Interviewer: A lone phenylalanine, set on a helix, is the only aromatic residue in this site on the toxin RelG. These are the sequences.

Target: MPYELLIERHAEKDLKKLSSQLFSQIMAKIRALAMNPHPRGSRKISGSARDWRLRVGNYRILYEVDNRANTVTIMRVKHRKDVYRDL

Starting minibinder, 92 residues: MKSEIEKAKEEIDSFIGQAESKKGDANFSADTMEKALKLILKVIKSKKEKKKIKKALKILKKGKKKGRFYANELYDVAQLYFFLLALLAAEQ

This is the structural model for those sequences.
């Protein structure tokens, strides 16, 4: 069963800074999470029950996997230099 | 004074330039796409494309109100957005 794939408003706003080529690349990776939320390059965020990070070039896709709701929710799309700033 | 249609076409040219930029800041946010699609709706003649634009605007409005988007719908809106900008760029 594929996951329902959602993009939070903050993650949608993060897309503003992407070139058209990078947007297409990142959206393709995001869409693939519906079939496999744990692809190569993904890592569970330490100390979180449901939060994950996927590396795409210099960008990190921060997402939540909720197996009870069968959803993957994209929380942020951030450049690697910006990931720790929000902690 | 320039007509409303002529002003819309000039603003659309700005979005075309942004979409063709290689530096980033191509403005794929829901707010940016909504603004551009509303302008394109004023100038597009095809009834079929107008229906697609109106549907896309509803998707954007709903996602902004709910604070969340279905990823496939947002992707489809973005693809329509780029297609229409490319179409209008070719008509020049």
């Amino acid at each position: 069963m594929p996951y329902e794939l959602l993009i939070e408003r903050h993650a949608e706003k993060d897309l503003k800074k992407l070139s058209s080529q990078l947007f297409s690349q990142i959206m393709a990776k995001i869409r693939a999470l519906a079939m496999n939320p744990h692809p190569r390059g993904s890592r569970k965020i330490s100390g979180s029950a449901r939060d994950w990070r996927l590396r795409v070039g210099n960008y990190r896709i921060l997402y939540e996997v909720d197996n009870r709701a069968n959803t993957v929710t994209i929380m942020r799309v951030k450049h690697r230099k910006d990931v720790y700033r929000d902690l | 004074m320039k007509s409303e249609i002529e002003k819309a076409k000039e603003e659309i040219d700005s979005f075309i330039g942004q979409a063709e930029s290689k530096k980033g800041d191509a403005n794929f946010s829901a707010d940016t796409m909504e603004k551009a699609l509303k302008l394109i709706l004023k100038v597009i003649k095809s009834k079929k494309e107008k229906k697609k634009i109106k549907k896309a605007l509803k998707i954007l409005k709903k996602g902004k109100k709910k604070g969340r988007f279905y990823a496939n719908e947002l992707y489809d809106v973005a693809q329509l957005y780029f297609f229409l900008l490319a179409l209008l760029a070719a008509e020049q």

How do they meet?

Designer: All structures and outcomes here come from computation, with predicted interface scores standing in for measured affinity. A binder loop lies beside target Lys16 and Ser19, a short strand pairs with the target strand around Ile7, and a helix covers that phenylalanine, Phe23. Each round alters the binder and is compared with the baseline, the best design so far.

Interviewer: We begin with phenylalanine 69 to leucine, tyrosine 70 to serine and tyrosine 75 to tryptophan.

Designer: Phe69 pairs with target Ile7 and rests on Glu12, Tyr70 covers target Glu4 and Leu6, and Tyr75 meets target Met27 and Arg31. Predicted binding is much weaker, with no reliable placement. Stripping both rings from the strand may cost packing, though the larger tryptophan could also crowd.

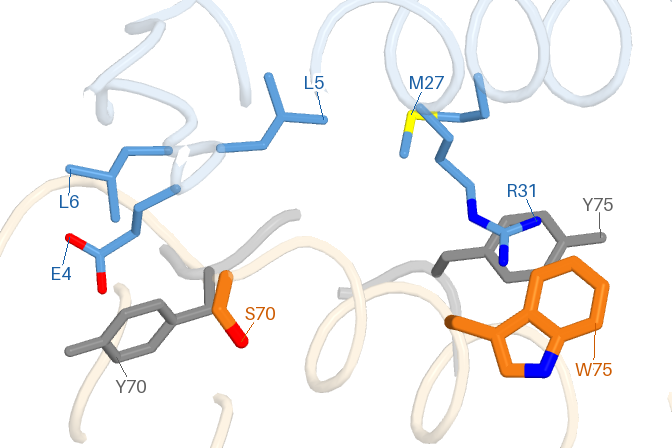
Tyrosine 75 to tryptophan and tyrosine 70 to serine, overlaid on the earlier pose near target Leu6, Met27 and Arg31, with old side chains gray, new ones orange and target residues blue. Throughout, dashed lines are the polar contacts of just the one model drawn; only those that persist from model to model count as bonds in the text.

Interviewer: What about aspartate 25 to leucine and tyrosine 81 to phenylalanine?

Designer: Asp25, in the loop, grazes target Lys16, Lys17 and Leu18; helical Tyr81 has no lasting target contact. The modelled interaction gets far weaker and the pose uncertain. Such sparse contacts don't explain that.

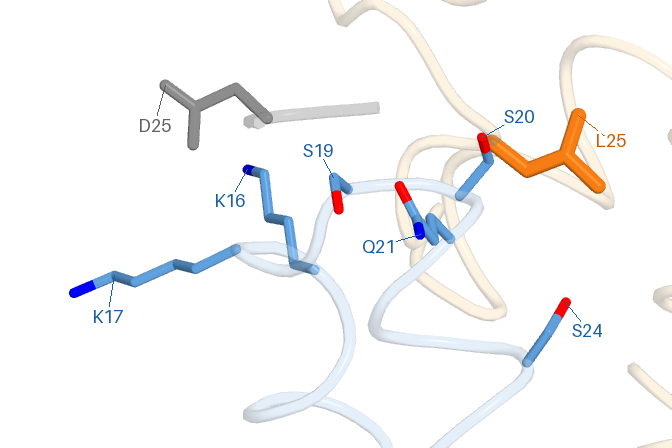
Aspartate 25 to leucine, overlaid on the earlier pose near target Lys16 and Lys17.

Interviewer: Next come alanine 26 to tryptophan, aspartate 31 to glutamate, lysine 64 to tryptophan and phenylalanine 69 to arginine.

Designer: Ala26 touches target Ser19, Asp31 forms a salt bridge with target Arg9, Lys64 lies against that same arginine, and Phe69 pairs with target Ile7. The variant is far inferior by the score and lacks a dependable pose. Added bulk or a displaced salt bridge could be responsible.

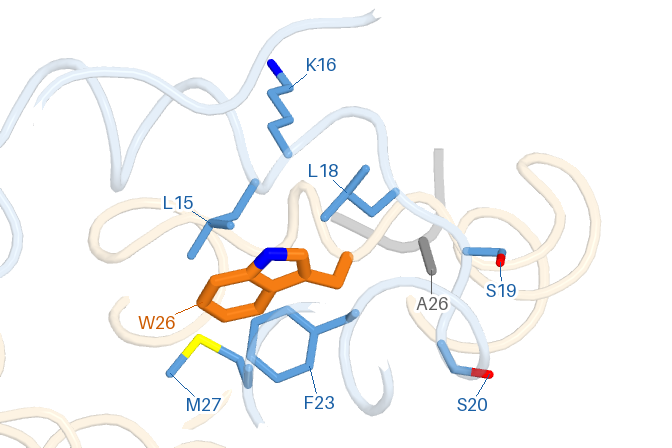
Alanine 26 to tryptophan, overlaid on the earlier pose near target Ser19 and Phe23.

Interviewer: And glycine 24 to serine, aspartate 25 to glutamate, glycine 67 to asparagine and phenylalanine 69 to valine?

Designer: Gly24 and Asp25 skim the target loop around Lys17, while Gly67 and Phe69 make backbone hydrogen bonds to target Arg9 and Ile7. Predicted binding is far weaker, with no clear docking. Glycine permits unusual backbone angles, so replacing Gly67 might distort the entry to the strand.

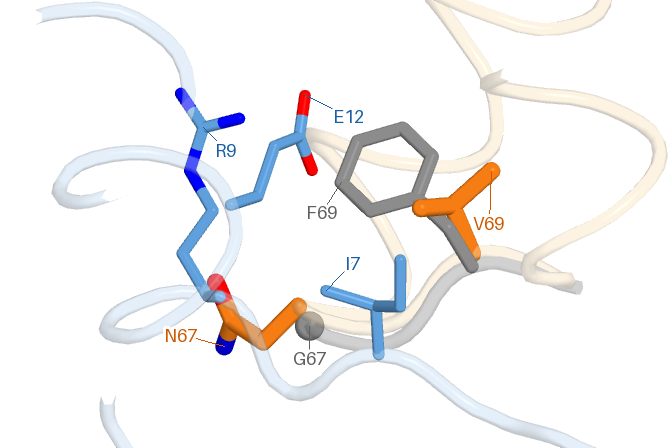
Phenylalanine 69 to valine and glycine 67 to asparagine beside target Ile7, Arg9 and Glu12.

Interviewer: How about aspartate 25 to glutamate, asparagine 27 to glutamate and phenylalanine 82 to tyrosine?

Designer: Asp25 brushes target Lys16, Asn27 bonds to that lysine's backbone, and Phe82 leans on target Ser20. The modelled interaction gets much weaker, leaving the placement unresolved. Offering acids to nearby lysines apparently isn't sufficient, although the tyrosine may contribute.

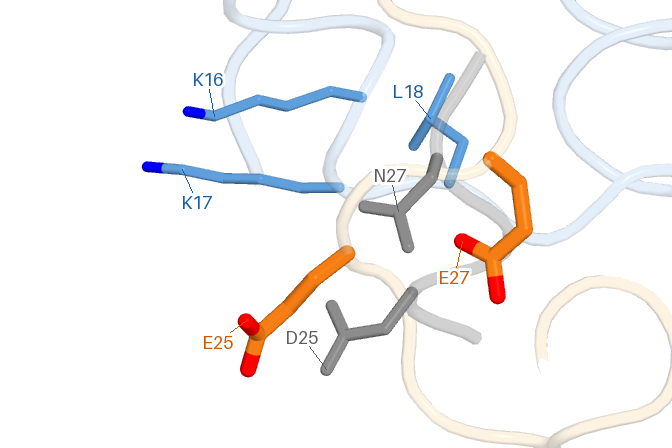
Aspartate 25 to glutamate and asparagine 27 to glutamate near target Lys16, Lys17 and Leu18.

Interviewer: Take alanine 26 to valine with phenylalanine 28 to methionine.

Designer: Ala26 sits on target Ser19, and Phe28 against target Ser19, Ser20 and Phe23. By the score this pair is greatly inferior, and no trustworthy pose emerges. A flexible methionine may be a poor replacement for ring-against-ring packing.

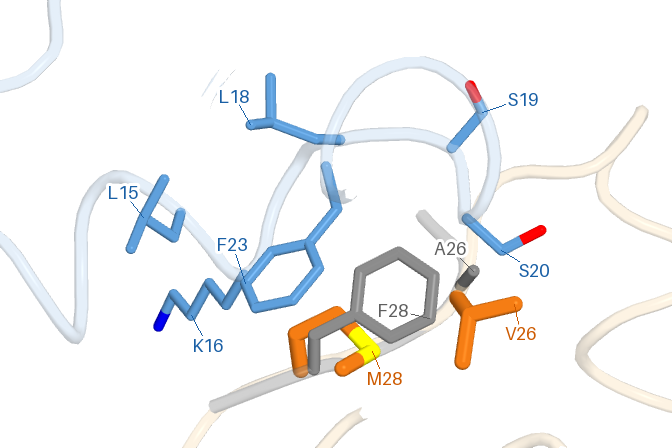
Phenylalanine 28 to methionine and alanine 26 to valine near target Ser19, Ser20 and Phe23.

Interviewer: What of aspartate 25 to leucine with asparagine 27 to serine?

Designer: Asp25 lies at the fringe of the target loop, and Asn27 has its backbone bond to target Lys16. Predicted binding is weaker, and the pose is doubtful. Leucine 25 has now appeared in two losing variants, but never alone. The starting design remains the baseline.

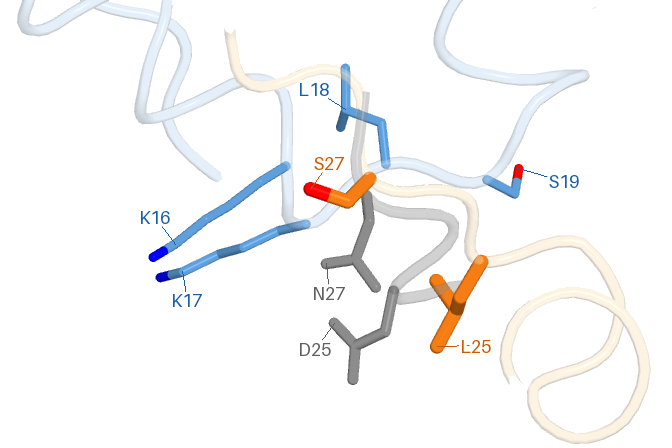
Aspartate 25 to leucine and asparagine 27 to serine near target Lys16, Lys17 and Leu18.

Interviewer: Now aspartate 25 to phenylalanine, alanine 26 to valine, glutamate 73 to aspartate and aspartate 76 to asparagine.

Designer: Asp25 only grazes the target loop, Ala26 touches target Ser19, and the two helix residues make no stable target contact. The modelled interaction gets much stronger, and all four substitutions enter the baseline. Phe25 lies against target Lys17 and Leu18, and Val26 hydrogen-bonds to their backbone. Binder Asn27 trades its bond to target Lys16 for packing, and binder Leu74 reaches target Ile7. A broad ring plausibly suits the greasy stem of a lysine, and valine may stiffen the loop, but credit can't be divided.

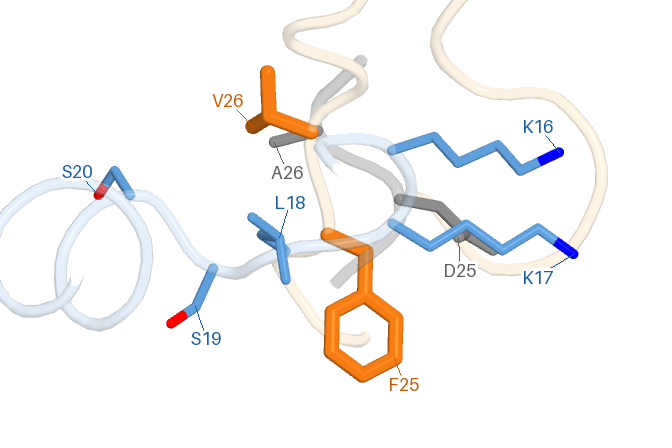
Alanine 26 to valine and aspartate 25 to phenylalanine beside target Lys17, Leu18 and Ser19.

Interviewer: From there, phenylalanine 25 to asparagine, alanine 30 to proline, tyrosine 70 to asparagine and alanine 71 to isoleucine?

Designer: Phe25 covers target Lys17 and Leu18, Ala30's backbone bonds to target Glu12, Tyr70 covers target Leu6, and Ala71 pairs with target Leu5 while touching Ile7. Predicted binding is much weaker, without a settled pose. Two rings go, proline cannot donate a backbone hydrogen bond, and isoleucine may not fit alanine's space.

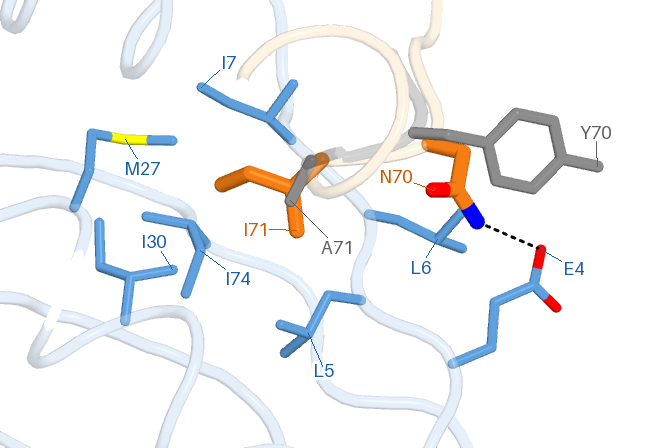
Alanine 71 to isoleucine and tyrosine 70 to asparagine near target Leu5, Leu6 and Ile7.

Interviewer: And phenylalanine 28 to methionine with alanine 30 to leucine?

Designer: Phe28 now bonds to target Leu15's backbone and contacts Leu15, Ser20 and Phe23; Ala30 bonds to target Glu12. This is far inferior by the score, with no credible docking. Methionine 28 again accompanies a loss, suggesting the ring matters, though leucine might also crowd the target.

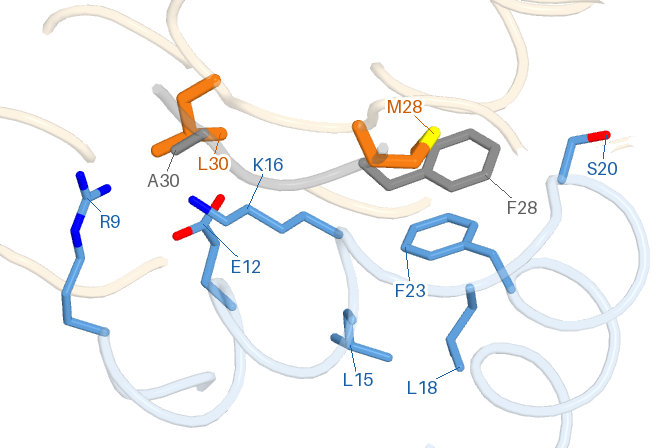
Phenylalanine 28 to methionine and alanine 30 to leucine near target Glu12, Leu15 and Phe23.

Interviewer: Consider asparagine 27 to serine, alanine 30 to arginine, lysine 64 to proline and tyrosine 75 to isoleucine.

Designer: In order, the old residues meet target Lys16, Glu12, Arg9, and Met27 with Arg31. The modelled interaction gets far weaker, and the binder finds no definite position. Proline could disrupt the helix holding Lys64, and isoleucine lacks tyrosine's reach.

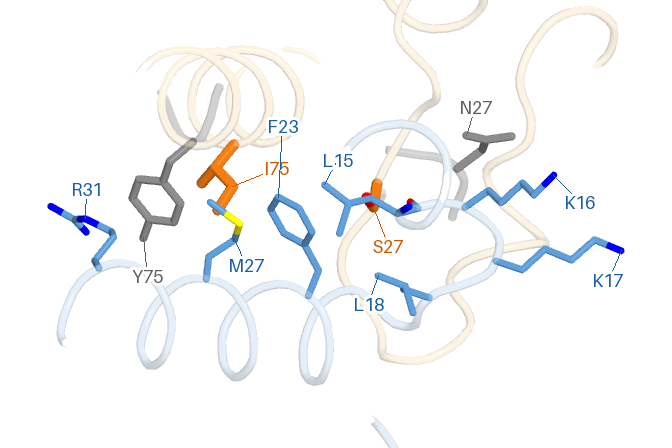
Tyrosine 75 to isoleucine and asparagine 27 to serine, overlaid on the earlier pose near target Lys16, Met27 and Arg31.

Interviewer: What happens with asparagine 27 to serine and serine 29 to threonine?

Designer: Asn27 rests on target Lys16, while Ser29 hardly reaches target Glu12, Lys13 and Leu15. Predicted binding is stronger, so both join the baseline. Ser27 keeps the Lys16 contact, and Thr29 settles against target Lys13 and Lys16, perhaps through its extra methyl group. Serine 27 is evidently tolerated here, despite its earlier losing combinations.

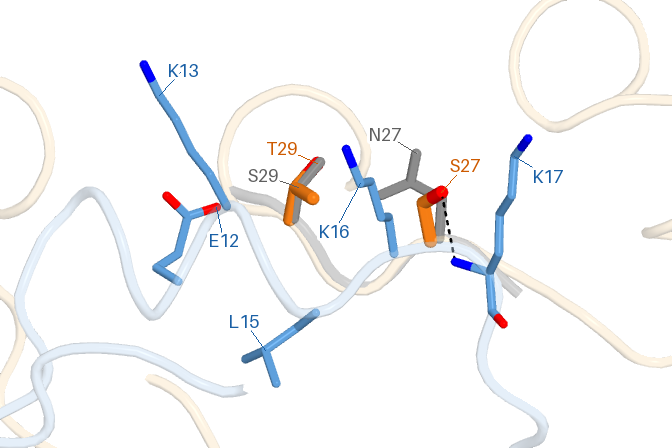
Serine 29 to threonine and asparagine 27 to serine beside target Lys13 and Lys16.

Interviewer: Then phenylalanine 25 to aspartate, phenylalanine 28 to proline, threonine 29 to serine and alanine 30 to proline?

Designer: Phe25 spans target Lys17 to Ser19, Phe28 meets target Leu15, Leu18, Ser20 and Phe23, Thr29 touches target Lys13 and Lys16, and Ala30 bonds to target Glu12. The result is greatly inferior by the score and has no reliable pose. The loop probably loses both packing surface and backbone hydrogen bonds.

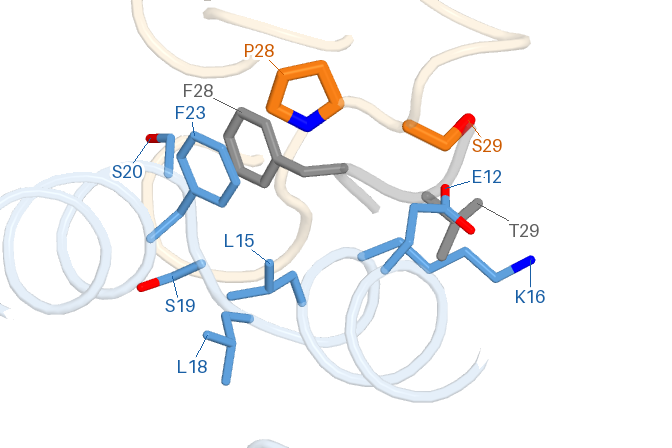
Phenylalanine 28 to proline and threonine 29 to serine near target Leu15, Lys16 and Phe23.

Interviewer: How do serine 3 to threonine, phenylalanine 28 to tyrosine and alanine 78 to glycine fare?

Designer: Ser3 has no regular target contact; Phe28 and helical Ala78 both touch target Phe23. The modelled interaction gets stronger, and all three are carried forward. Tyr28 keeps the backbone bond to target Leu15 and lies against Leu15, Leu18 and Phe23. Gly78 scarcely reaches the target, and Thr3 stays clear. Binder Gln79 gains a hydrogen bond to target Ser24, while binder Glu20 and Thr29 lose packing on target Lys17 and Lys16, respectively. Glycine may make room for the tyrosine or let the helix settle closer.

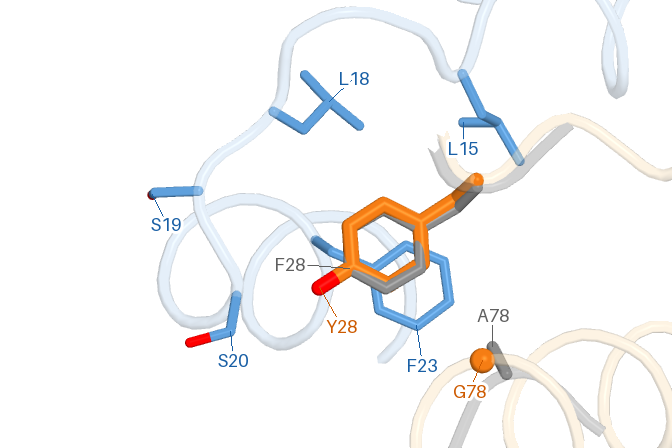
Phenylalanine 28 to tyrosine and alanine 78 to glycine near target Leu15, Leu18 and Phe23.

Interviewer: What about threonine 29 to isoleucine, alanine 30 to tyrosine, lysine 64 to tyrosine and phenylalanine 69 to tyrosine?

Designer: Thr29 touches target Lys13 and bonds to Leu15's backbone. Ala30 meets target Glu12, Lys64 target Arg9, and Phe69 target Ile7 and Glu12. Predicted binding is far weaker, and the binder docks differently. Tyr64 rests on target Arg9 with a backbone hydrogen bond, but Ile29 and Tyr69 merely brush target Leu6, and Tyr30 has no lasting contact. Extra bulk near target Glu12 may force the move.

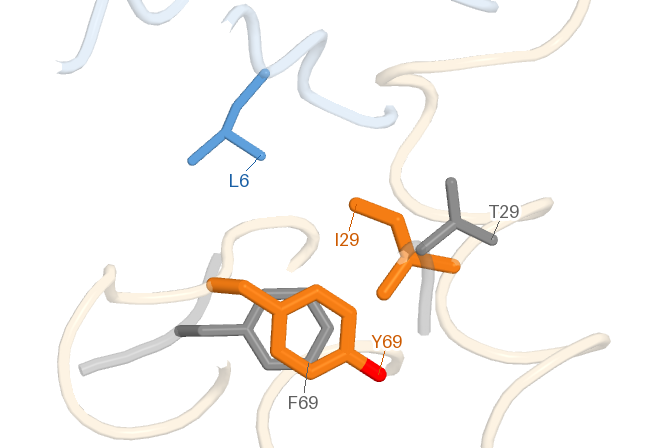
Phenylalanine 69 to tyrosine and threonine 29 to isoleucine near target Leu6, with the old binder overlaid on the new pose.

Interviewer: And alanine 30 to glycine, aspartate 31 to glutamate, phenylalanine 69 to methionine and glutamine 79 to serine?

Designer: Ala30 and Phe69 flank target Glu12, Asp31 pairs with target Arg9, and Gln79 bonds to target Ser24. The modelled interaction gets much weaker, with the pose undetermined. Glycine may loosen its helix, and serine may be too short to replace glutamine.

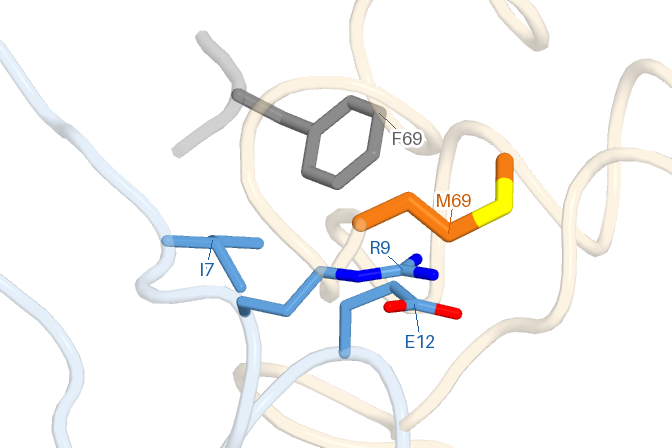
Phenylalanine 69 to methionine, overlaid on the earlier pose near target Ile7, Arg9 and Glu12.

Interviewer: Which design comes out best overall?

Designer: The baseline that gained Thr3, Tyr28 and Gly78. It also carries Phe25, Val26, Ser27, Thr29, Asp73 and Asn76. Its interface is confidently modelled, and predicted binding is far stronger than at the start.

Final sequence: MKTEIEKAKEEIDSFIGQAESKKGFVSYTADTMEKALKLILKVIKSKKEKKKIKKALKILKKGKKKGRFYANDLYNVGQLYFFLLALLAAEQ

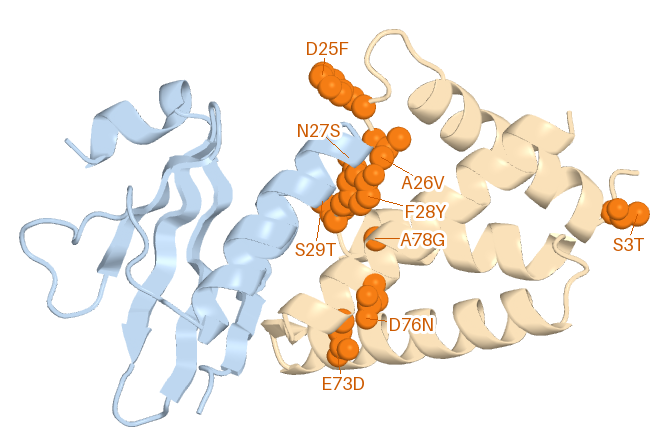
The whole final complex, target pale blue and binder pale orange, with side chains that differ from the start as orange spheres.

Interviewer: So what does this target want?

Designer: The predictions favor a binder loop that follows the backbone of target Leu15 to Leu18, with aromatic rings at 25 and 28, valine at 26, serine at 27 and threonine at 29. They favor keeping Ala30 against target Glu12 and Asp31 against target Arg9. Binder Gly67, Phe69 and Ala71 supply backbone pairing along the target strand, with Tyr70 over target Leu6. On the binder helix, Tyr75 covers target Met27 and Arg31, position 78 stays small, and Gln79 reaches target Ser24.

They disfavor prolines in the contact regions, removing interface rings, and replacing Ala30 or Phe69, which accompanied a loss every time. Since substitutions always came in groups, these are patterns rather than isolated effects.